# An arginine between two cysteines: a minibinder case study

The most distinctive residue of this site is an arginine in a short loop, held between two cysteines and preceded by two aspartates. It offers a binder positive charge, with negative charge close by. The target is the N-terminal domain of the thiol:disulfide interchange protein DsbD from an Acidobacteriota bacterium, and the binder is a three-helix minibinder of 93 residues.

Target sequence: MAAVGLCGVLTSRAQGQTLAPKPGSLRHISVEPGQSAPDVAPGATLTLFAEVTPAAGVHVYAPGAKAFDFIPVSIVLTPNASISAGNPRFPPAQTSPPGALDEKVPIYGKAFRISQPVLVRPTVKRGEVLTISGTVNYQACDDRLCYPPSSVPVHWTVSVK

Starting binder: DEEDEDDESREELIEEMKRQLEEYFEEFERRYYRPHRDDPEAQEYYEKFEEMIEEYMEMLDGGNAKRFNMERFKRNYRNFVRAFIRAMRRKRR

Structure prediction before any mutation:
């Protein structure tokens, strides 16, 4: 439960029914899972996709933004004995909007795809269904302020054949 | 064994960070927003700032407090106030 002082300042309208917090990670981007194929053979590689859509008027920082006190978007898979994660790939970024102090800040202001290759270990048996989990970590800003860093859980279901 | 003392210190740190966030919210409202409280654009800034503070409070109350960085918040706040001041000056001209 939040501190009484903050509730008193922020809830002058209604205190009893609007106090349930919204998940912060879903307010500013959405992420849809995808994959390069529905099936994969043991020992073969499959590419997982995270289709990220910033909310209207919102951007996220692309890889390479660390030098500017920003938290760039990243993807991290939950450890899974059945797979070996490759290096994720990110599409080319755009520059920050006009009026920014740093014209070279890489951002994504429109939908983009993260590509996450995974090697399915040869010891995984045909017929198994793998549940692969991960998070997309990000920090969103609009033209007025930046929201706290957050993350979106993502899940993929992969048939091994 | 001694990890219980570390938990109490962490809770005290979180409460101090929440107190500082409340101070920044009160400073913005009193010092910068209040003279413009009847301006619809100023009201939009205030609502956005309030939303951002609520998200930070949720972060501190949840399991994500480790991601909070007060120095990064202070820079975010300074940039926000600067943008607000610029927006209000344009309306007087």
């Amino acid at each position: 439960m939040a501190a009484v002082g903050l509730c008193g300042v922020l809830t002058s309208r209604a205190q009893g029914q609007t106090l349930a917090p919204k998940p912060g990670s879903l307010r500013h981007i959405s992420v849809e899972p995808g994959q390069s194929a529905p099936d994969v053979a043991p020992g073969a590689t499959l590419t997982l996709f995270a289709e990220v859509t910033p909310a209207a008027g919102v951007h996220v920082y692309a890889p390479g933004a660390k030098a500017f006190d920003f938290i760039p978007v990243s993807i991290v898979l939950t450890p899974n004995a059945s797979i070996s994660a490759g290096n994720p790939r990110f599409p080319p970024a755009q520059t920050s909007p006009p009026g920014a102090l740093d014209e070279k800040v890489p951002i994504y202001g429109k939908a983009f795809r993260i590509s996450q290759p995974v090697l399915v270990r040869p010891t995984v048996k045909r017929g198994e269904v793998l549940t692969i989990s991960g998070t997309v970590n990000y920090q969103a800003c609009d033209d007025r302020l930046c929201y706290p860093p957050s993350s979106v859980p993502v899940h993929w279901t992969v048939s091994v054949k | 064994d001694e990890e219980d003392e570390d938990d109490e210190s962490r809770e005290e740190l979180i409460e101090e960070m929440k107190r500082q966030l409340e101070e920044y919210f009160e400073e913005f409202e009193r010092r910068y927003y209040r003279p413009h409280r009847d301006d619809p654009e100023a009201q939009e800034y205030y609502e956005k700032f309030e939303e951002m503070i609520e998200e930070y409070m949720e972060m501190l109350d949840g399991g994500n407090a480790k991601r909070f960085n007060m120095e990064r918040f202070k820079r975010n706040y300074r940039n926000f106030v600067r943008a607000f001041i610029r927006a209000m000056r344009r309306k007087r001209r």

The arginine is R144, between C141 and C146. Beyond it lie Y147, P148, P149 and S150; R27 and H28, D69 to I71, and A100 and L101 complete the site. In the starting model, binder helix 2 supplied E44, K48, M52 and E55, helix 3 supplied R75, N76 and F80, and F25 reached over from helix 1. All structures and outcomes here were computed, and no binding has been measured.

## The R27–H28 patch and the prolines

The first mutant, F25A/E55I/D61N/R75Q, ranked far lower than the reference, which was still the starting binder. On helix 2, E55 had made a salt bridge with target R27 and a hydrogen bond to H28. On helix 3, R75 had paired with D69, while F25 on helix 1 had packed on V9 and L10. D61, near the end of helix 2, had no steady contact. The model found no reliable placement for the mutant, so its new contacts cannot be read. Isoleucine cannot replace the charge of E55, which may have contributed, but four changes came together. The reference stayed as it was.

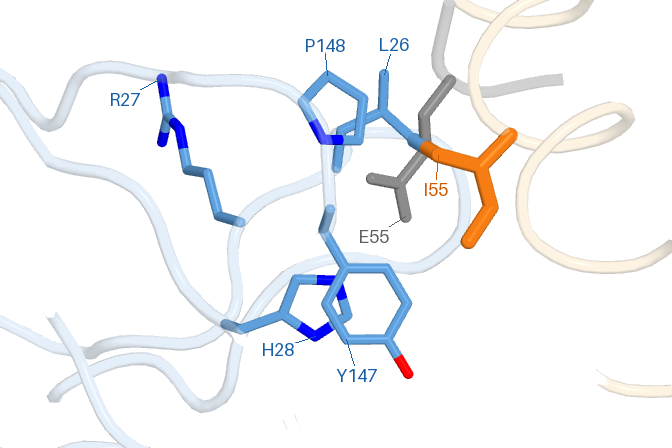
Binder E55I beside target R27, H28, Y147 and P148, with the old side chain gray, the new one orange and the target's residues blue. These views use one predicted model apiece and draw its polar contacts as dashes; only those that persist from model to model count as bonds in the text.

The next mutant, Y56L/R75K, paired a change on helix 2 with one on helix 3. It too ranked far lower, and the reference was kept. Y56 had packed on P148 and R75 had bridged to D69. Leucine removes an aromatic ring, whereas lysine keeps the positive charge. Again no dependable pose emerged, so the loss cannot be assigned to either position.

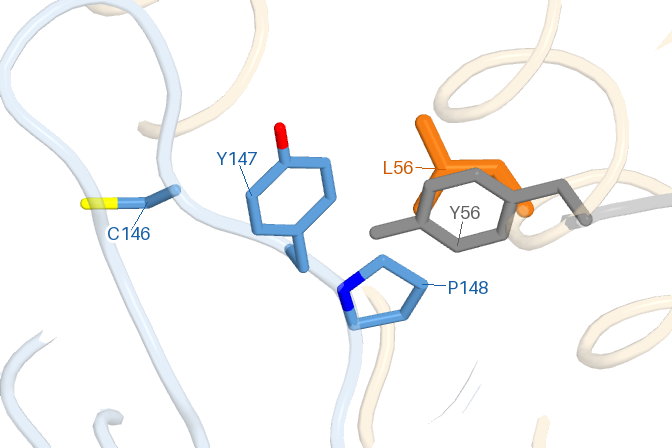
Binder Y56L near target C146, Y147 and P148.

E58D/R67L/A83L changed the end of helix 2, the following loop and helix 3. This mutant ranked higher and became the new reference. R67 had hydrogen-bonded to S151; L67 packed on P149 instead, a fitting exchange of a charged side chain for a greasy one beside a proline. L83 gained packing on R144, where A83 had touched nothing steadily. D58 made no steady contact. The binder shifted, F80 also reached R144, and some packing on L10 and I71 was lost. The gain belongs to the set.

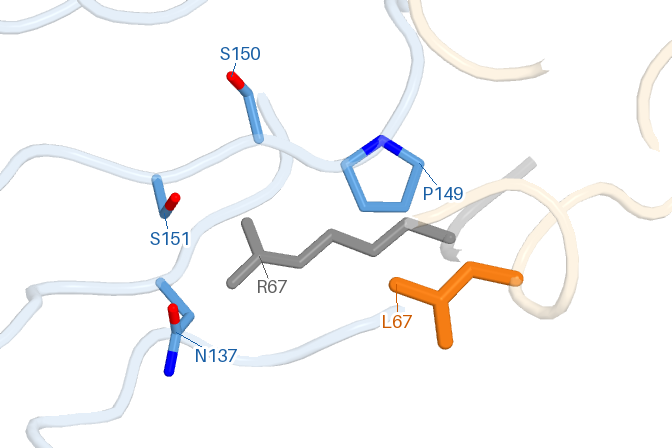
Binder R67L with target N137, P149, S150 and S151.

On helix 2, E54L/M59I was predicted to bind worse, and the reference did not change. E54 had only grazed L6 and R27, and L54 held nothing steadily. M59 had packed on P148 and P149, and I59 still did. The pose moved, but these contacts do not explain the drop.

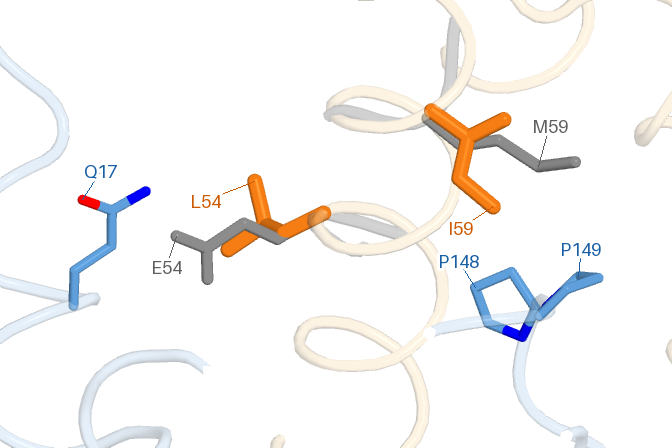
Binder M59I and E54L near target Q17, P148 and P149, with the old binder laid onto the new pose.

## F70, Y147 and the S150 strand

F25P/E54Q/R72F/N79K was predicted to be neutral overall, so the reference remained in place. On helix 3, R72 had bridged to D69, hydrogen-bonded to the backbone of F68 and packed on D69 and F70. F72 gave up that polar network but packed on F70, L101 and C146, an exchange that may have balanced out. K79 packed on A100, which N79 had not done steadily. P25 lost the packing of F25 on L6, and Q54 made no steady contact. The binder also shifted, and E55 lost its packing on R27.

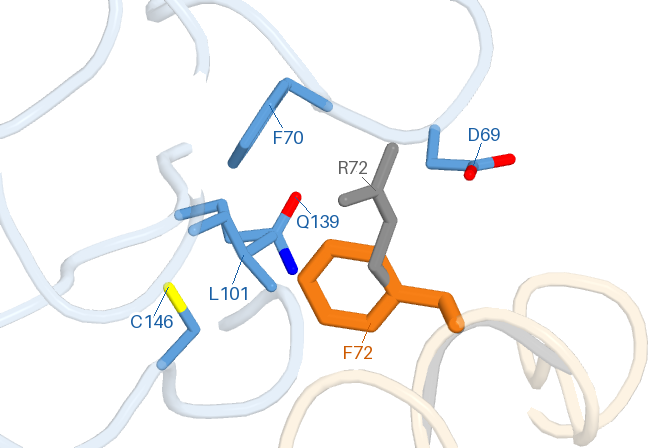
Binder R72F among target D69, F70, L101, Q139 and C146, with the old binder laid onto the new pose.

Y45F/E55F/N64R/L67R ranked far lower, leaving the reference unchanged. The first two changes lie on helix 2, the others in the loop before helix 3. Y45 had packed on R144, E55 had engaged R27 and H28, and L67 had packed on P149; N64 had been idle. The mutant had no trustworthy pose. Phenylalanine at 55 removes the negative charge facing R27, a plausible part of the loss, though the other three changes cannot be excluded.

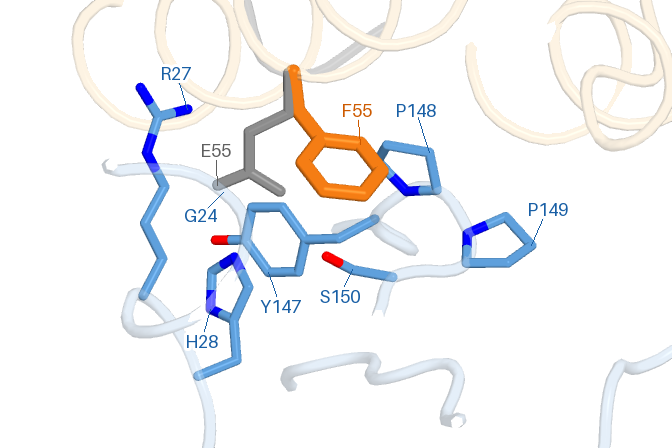
Binder E55F laid onto the earlier pose, with target G24, R27, H28, Y147, P148, P149 and S150.

E51G/M52I/E55S, all on helix 2, was also ranked far lower, and the reference was retained. This time the contacts could be read. S55 kept packing on P148 but lost the salt bridge with R27 and the hydrogen bond to H28. G51 lost the packing of E51 on Y147, while I52 still packed on L145 and Y147. Losing the charge at 55 probably hurt, but glycine can also loosen a helix, and the two effects were not separated.

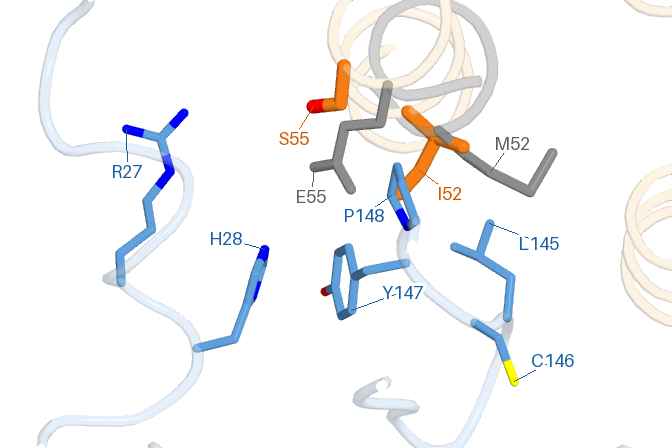
Binder E55S and M52I with target R27, H28, L145, C146, Y147 and P148.

N64L/R72Q changed the loop and helix 3. It was predicted to bind better than the reference and replaced it. L64 packed on S150, where N64 had made no steady contact. Q72 gave up the salt bridge with D69 but hydrogen-bonded to that residue's backbone and to Q139, while still packing on D69 and F70. A neutral, polar side chain thus seems able to serve here. Elsewhere, K48 gained contacts with R144 and Y147, and E55 lost its packing and salt bridge with R27. The two changes share the credit.

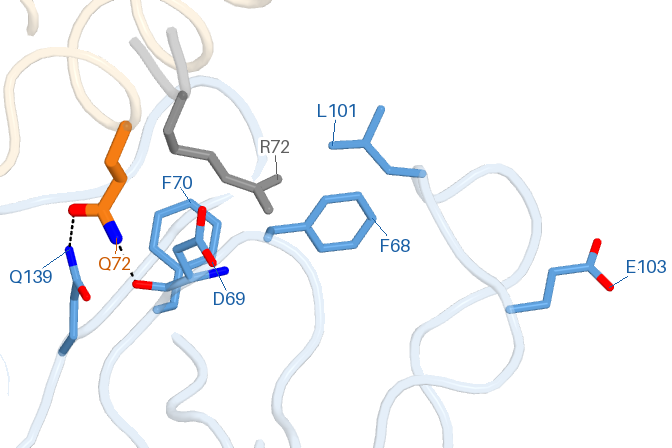
Binder R72Q near target F68, D69, F70, L101, E103 and Q139.

## The R144 loop

Four changes on helix 2 made up E44D/Y45F/K48Q/M52A. The mutant ranked higher and became the reference. D44 formed a salt bridge with R144, which E44 had only grazed. F45 kept the packing of Y45 on R144. K48 had bridged to D142; Q48 instead hydrogen-bonded to D142, R144 and Y147. One likely advantage is that glutamine brings no positive charge close to R144. A52, though smaller, still packed on L145 and Y147. The binder shifted, F49 gained packing on L145, and Y56 gained a hydrogen bond to the backbone of C146. No single change can claim the improvement.

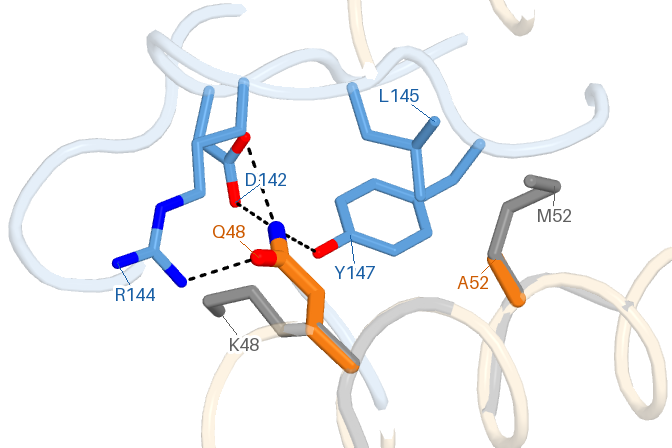
Binder K48Q and M52A around target D142, R144, L145 and Y147, with the old binder laid onto the new pose.

E5L/E11R/D58E, with two changes on helix 1 and one on helix 2, was predicted to be neutral, and the reference was kept. None of the three positions made a steady target contact before or after, which agrees with the outcome even though the pose shifted.

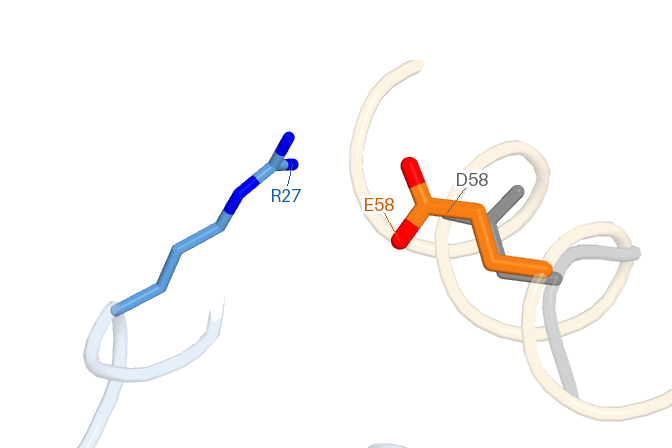
Binder D58E near target R27.

D44N/N76W ranked far lower and did not displace the reference. D44, on helix 2, had bridged to R144; N76, on helix 3, had packed on L145 and C146 and hydrogen-bonded to the backbone of C146. Asparagine lacks the charge for that bridge, and tryptophan is much bulkier than asparagine. Either could be costly, but the model gave no dependable pose to decide between them.

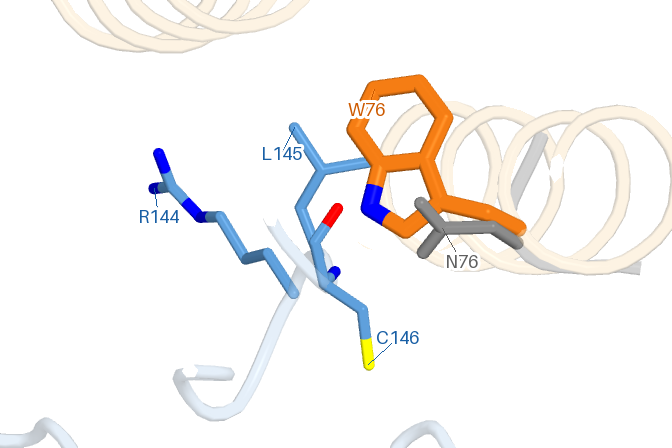
Binder N76W laid onto the earlier pose beside target R144, L145 and C146.

L21I/P40K/Q48K/D58E ranked lower, so the reference stood. Q48 had hydrogen-bonded to D142, R144 and Y147; K48 only grazed that group. Restoring a positive charge near R144 is a reasonable explanation. Positions 21, on helix 1, and 40 and 58, on helix 2, had no steady contacts in either model, though the changes there may still have mattered.

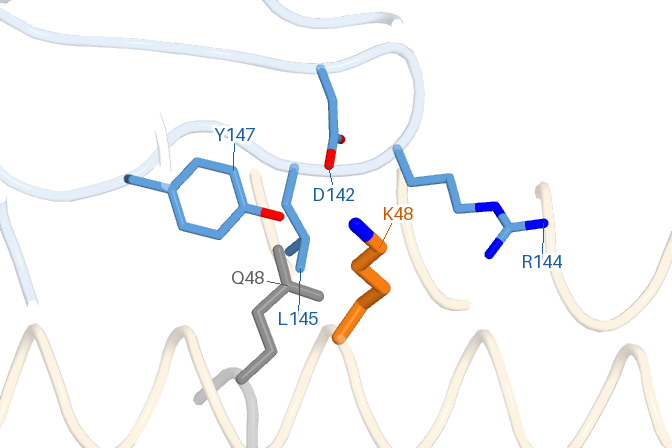
Binder Q48K with target D142, R144, L145 and Y147.

## D69 and the C146 backbone

Y56M/R75K was predicted to bind worse, and the reference was unchanged. On helix 2, M56 kept packing on P148 but lost Y147 and the hydrogen bond to the backbone of C146. On helix 3, K75 no longer held D69 despite its positive charge, perhaps because lysine is shorter than arginine. E55 gained packing on L26 as the pose shifted. Both positions lost contacts, so the blame is shared.

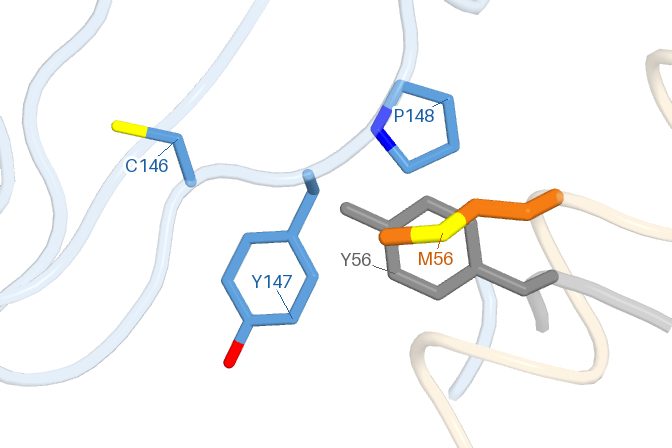
Binder Y56M near target C146, Y147 and P148.

E47D/Y56H/R75N likewise ranked lower, and the reference was kept. H56 still packed on Y147 and P148 but lost the hydrogen bond to C146. N75 lost the salt bridge with D69, as expected for an uncharged side chain. D47, on helix 2, was as idle as E47. The binder shifted, and N76 lost its packing on L145 and its hydrogen bond to C146, so several losses coincided.

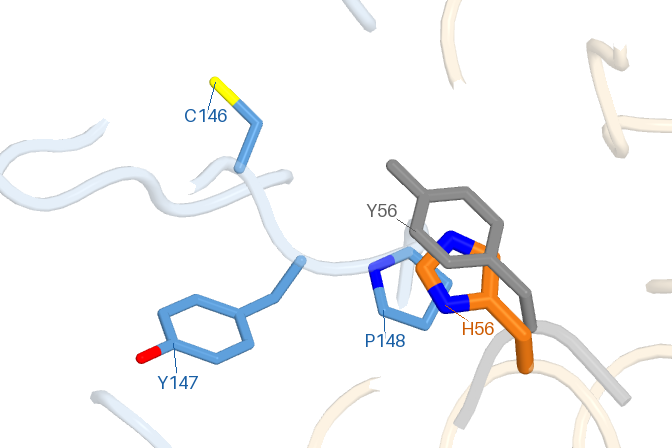
Binder Y56H near target C146, Y147 and P148.

D58W/R75H ranked lower as well, and the reference held. W58 only grazed K22, gaining little for its size. H75 brushed F68 and L101 but lost the salt bridge with D69, the clearest loss in the model. Q72 gained a hydrogen bond to the backbone of F68, evidently without making up the difference.

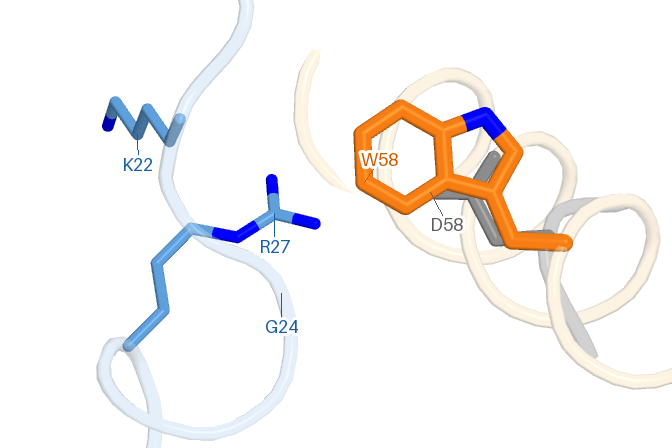
Binder D58W with target K22, G24 and R27.

## The complete interface

The best design overall was the reference set by E44D/Y45F/K48Q/M52A, which also carried E58D/R67L/A83L and N64L/R72Q. It ranked far higher than the starting binder, and its modeled interface was confident.

Final binder: DEEDEDDESREELIEEMKRQLEEYFEEFERRYYRPHRDDPEAQDFYEQFEEAIEEYMDMLDGGLAKLFNMEQFKRNYRNFVRLFIRAMRRKRR

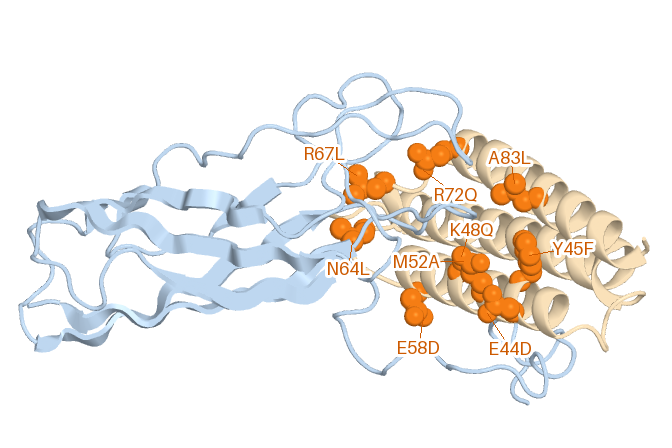
The whole final complex, with the target pale blue, the binder pale orange and the side chains that differ from the start shown as orange spheres.

## What this target wants from a binder

The predictions favor a binder built around R144. They support aspartate at 44 for a salt bridge, phenylalanine at 45 and leucine at 83 for packing, and glutamine at 48 for hydrogen bonds. Lysine at 48 looks less suitable, since the design improved in a set that removed it and declined in one that restored it.

Position 55 favors glutamate beside R27 and H28. Isoleucine, phenylalanine and serine each appeared in a mutant that ranked far lower, although always with other changes. Tyrosine at 56 and arginine at 75 also deserve keeping, for contact with Y147, P148 and C146 and for the bridge to D69. Their replacements never ranked higher, but every change at 56 came with one at 75, so their separate weights are unknown.

Near P149 and S150, leucines at 67 and 64 are favored; arginine at both appeared in a far lower-ranked mutant. Position 72 is more tolerant: glutamine was part of an improvement, and phenylalanine part of a neutral set. Alanine suffices at 52. Asparagine at 76 is a sensible choice beside C146, and tryptophan there is a risk, though it was tested only together with the loss of the charge at 44. Position 58 offers little to gain: its side chains made at most glancing contact.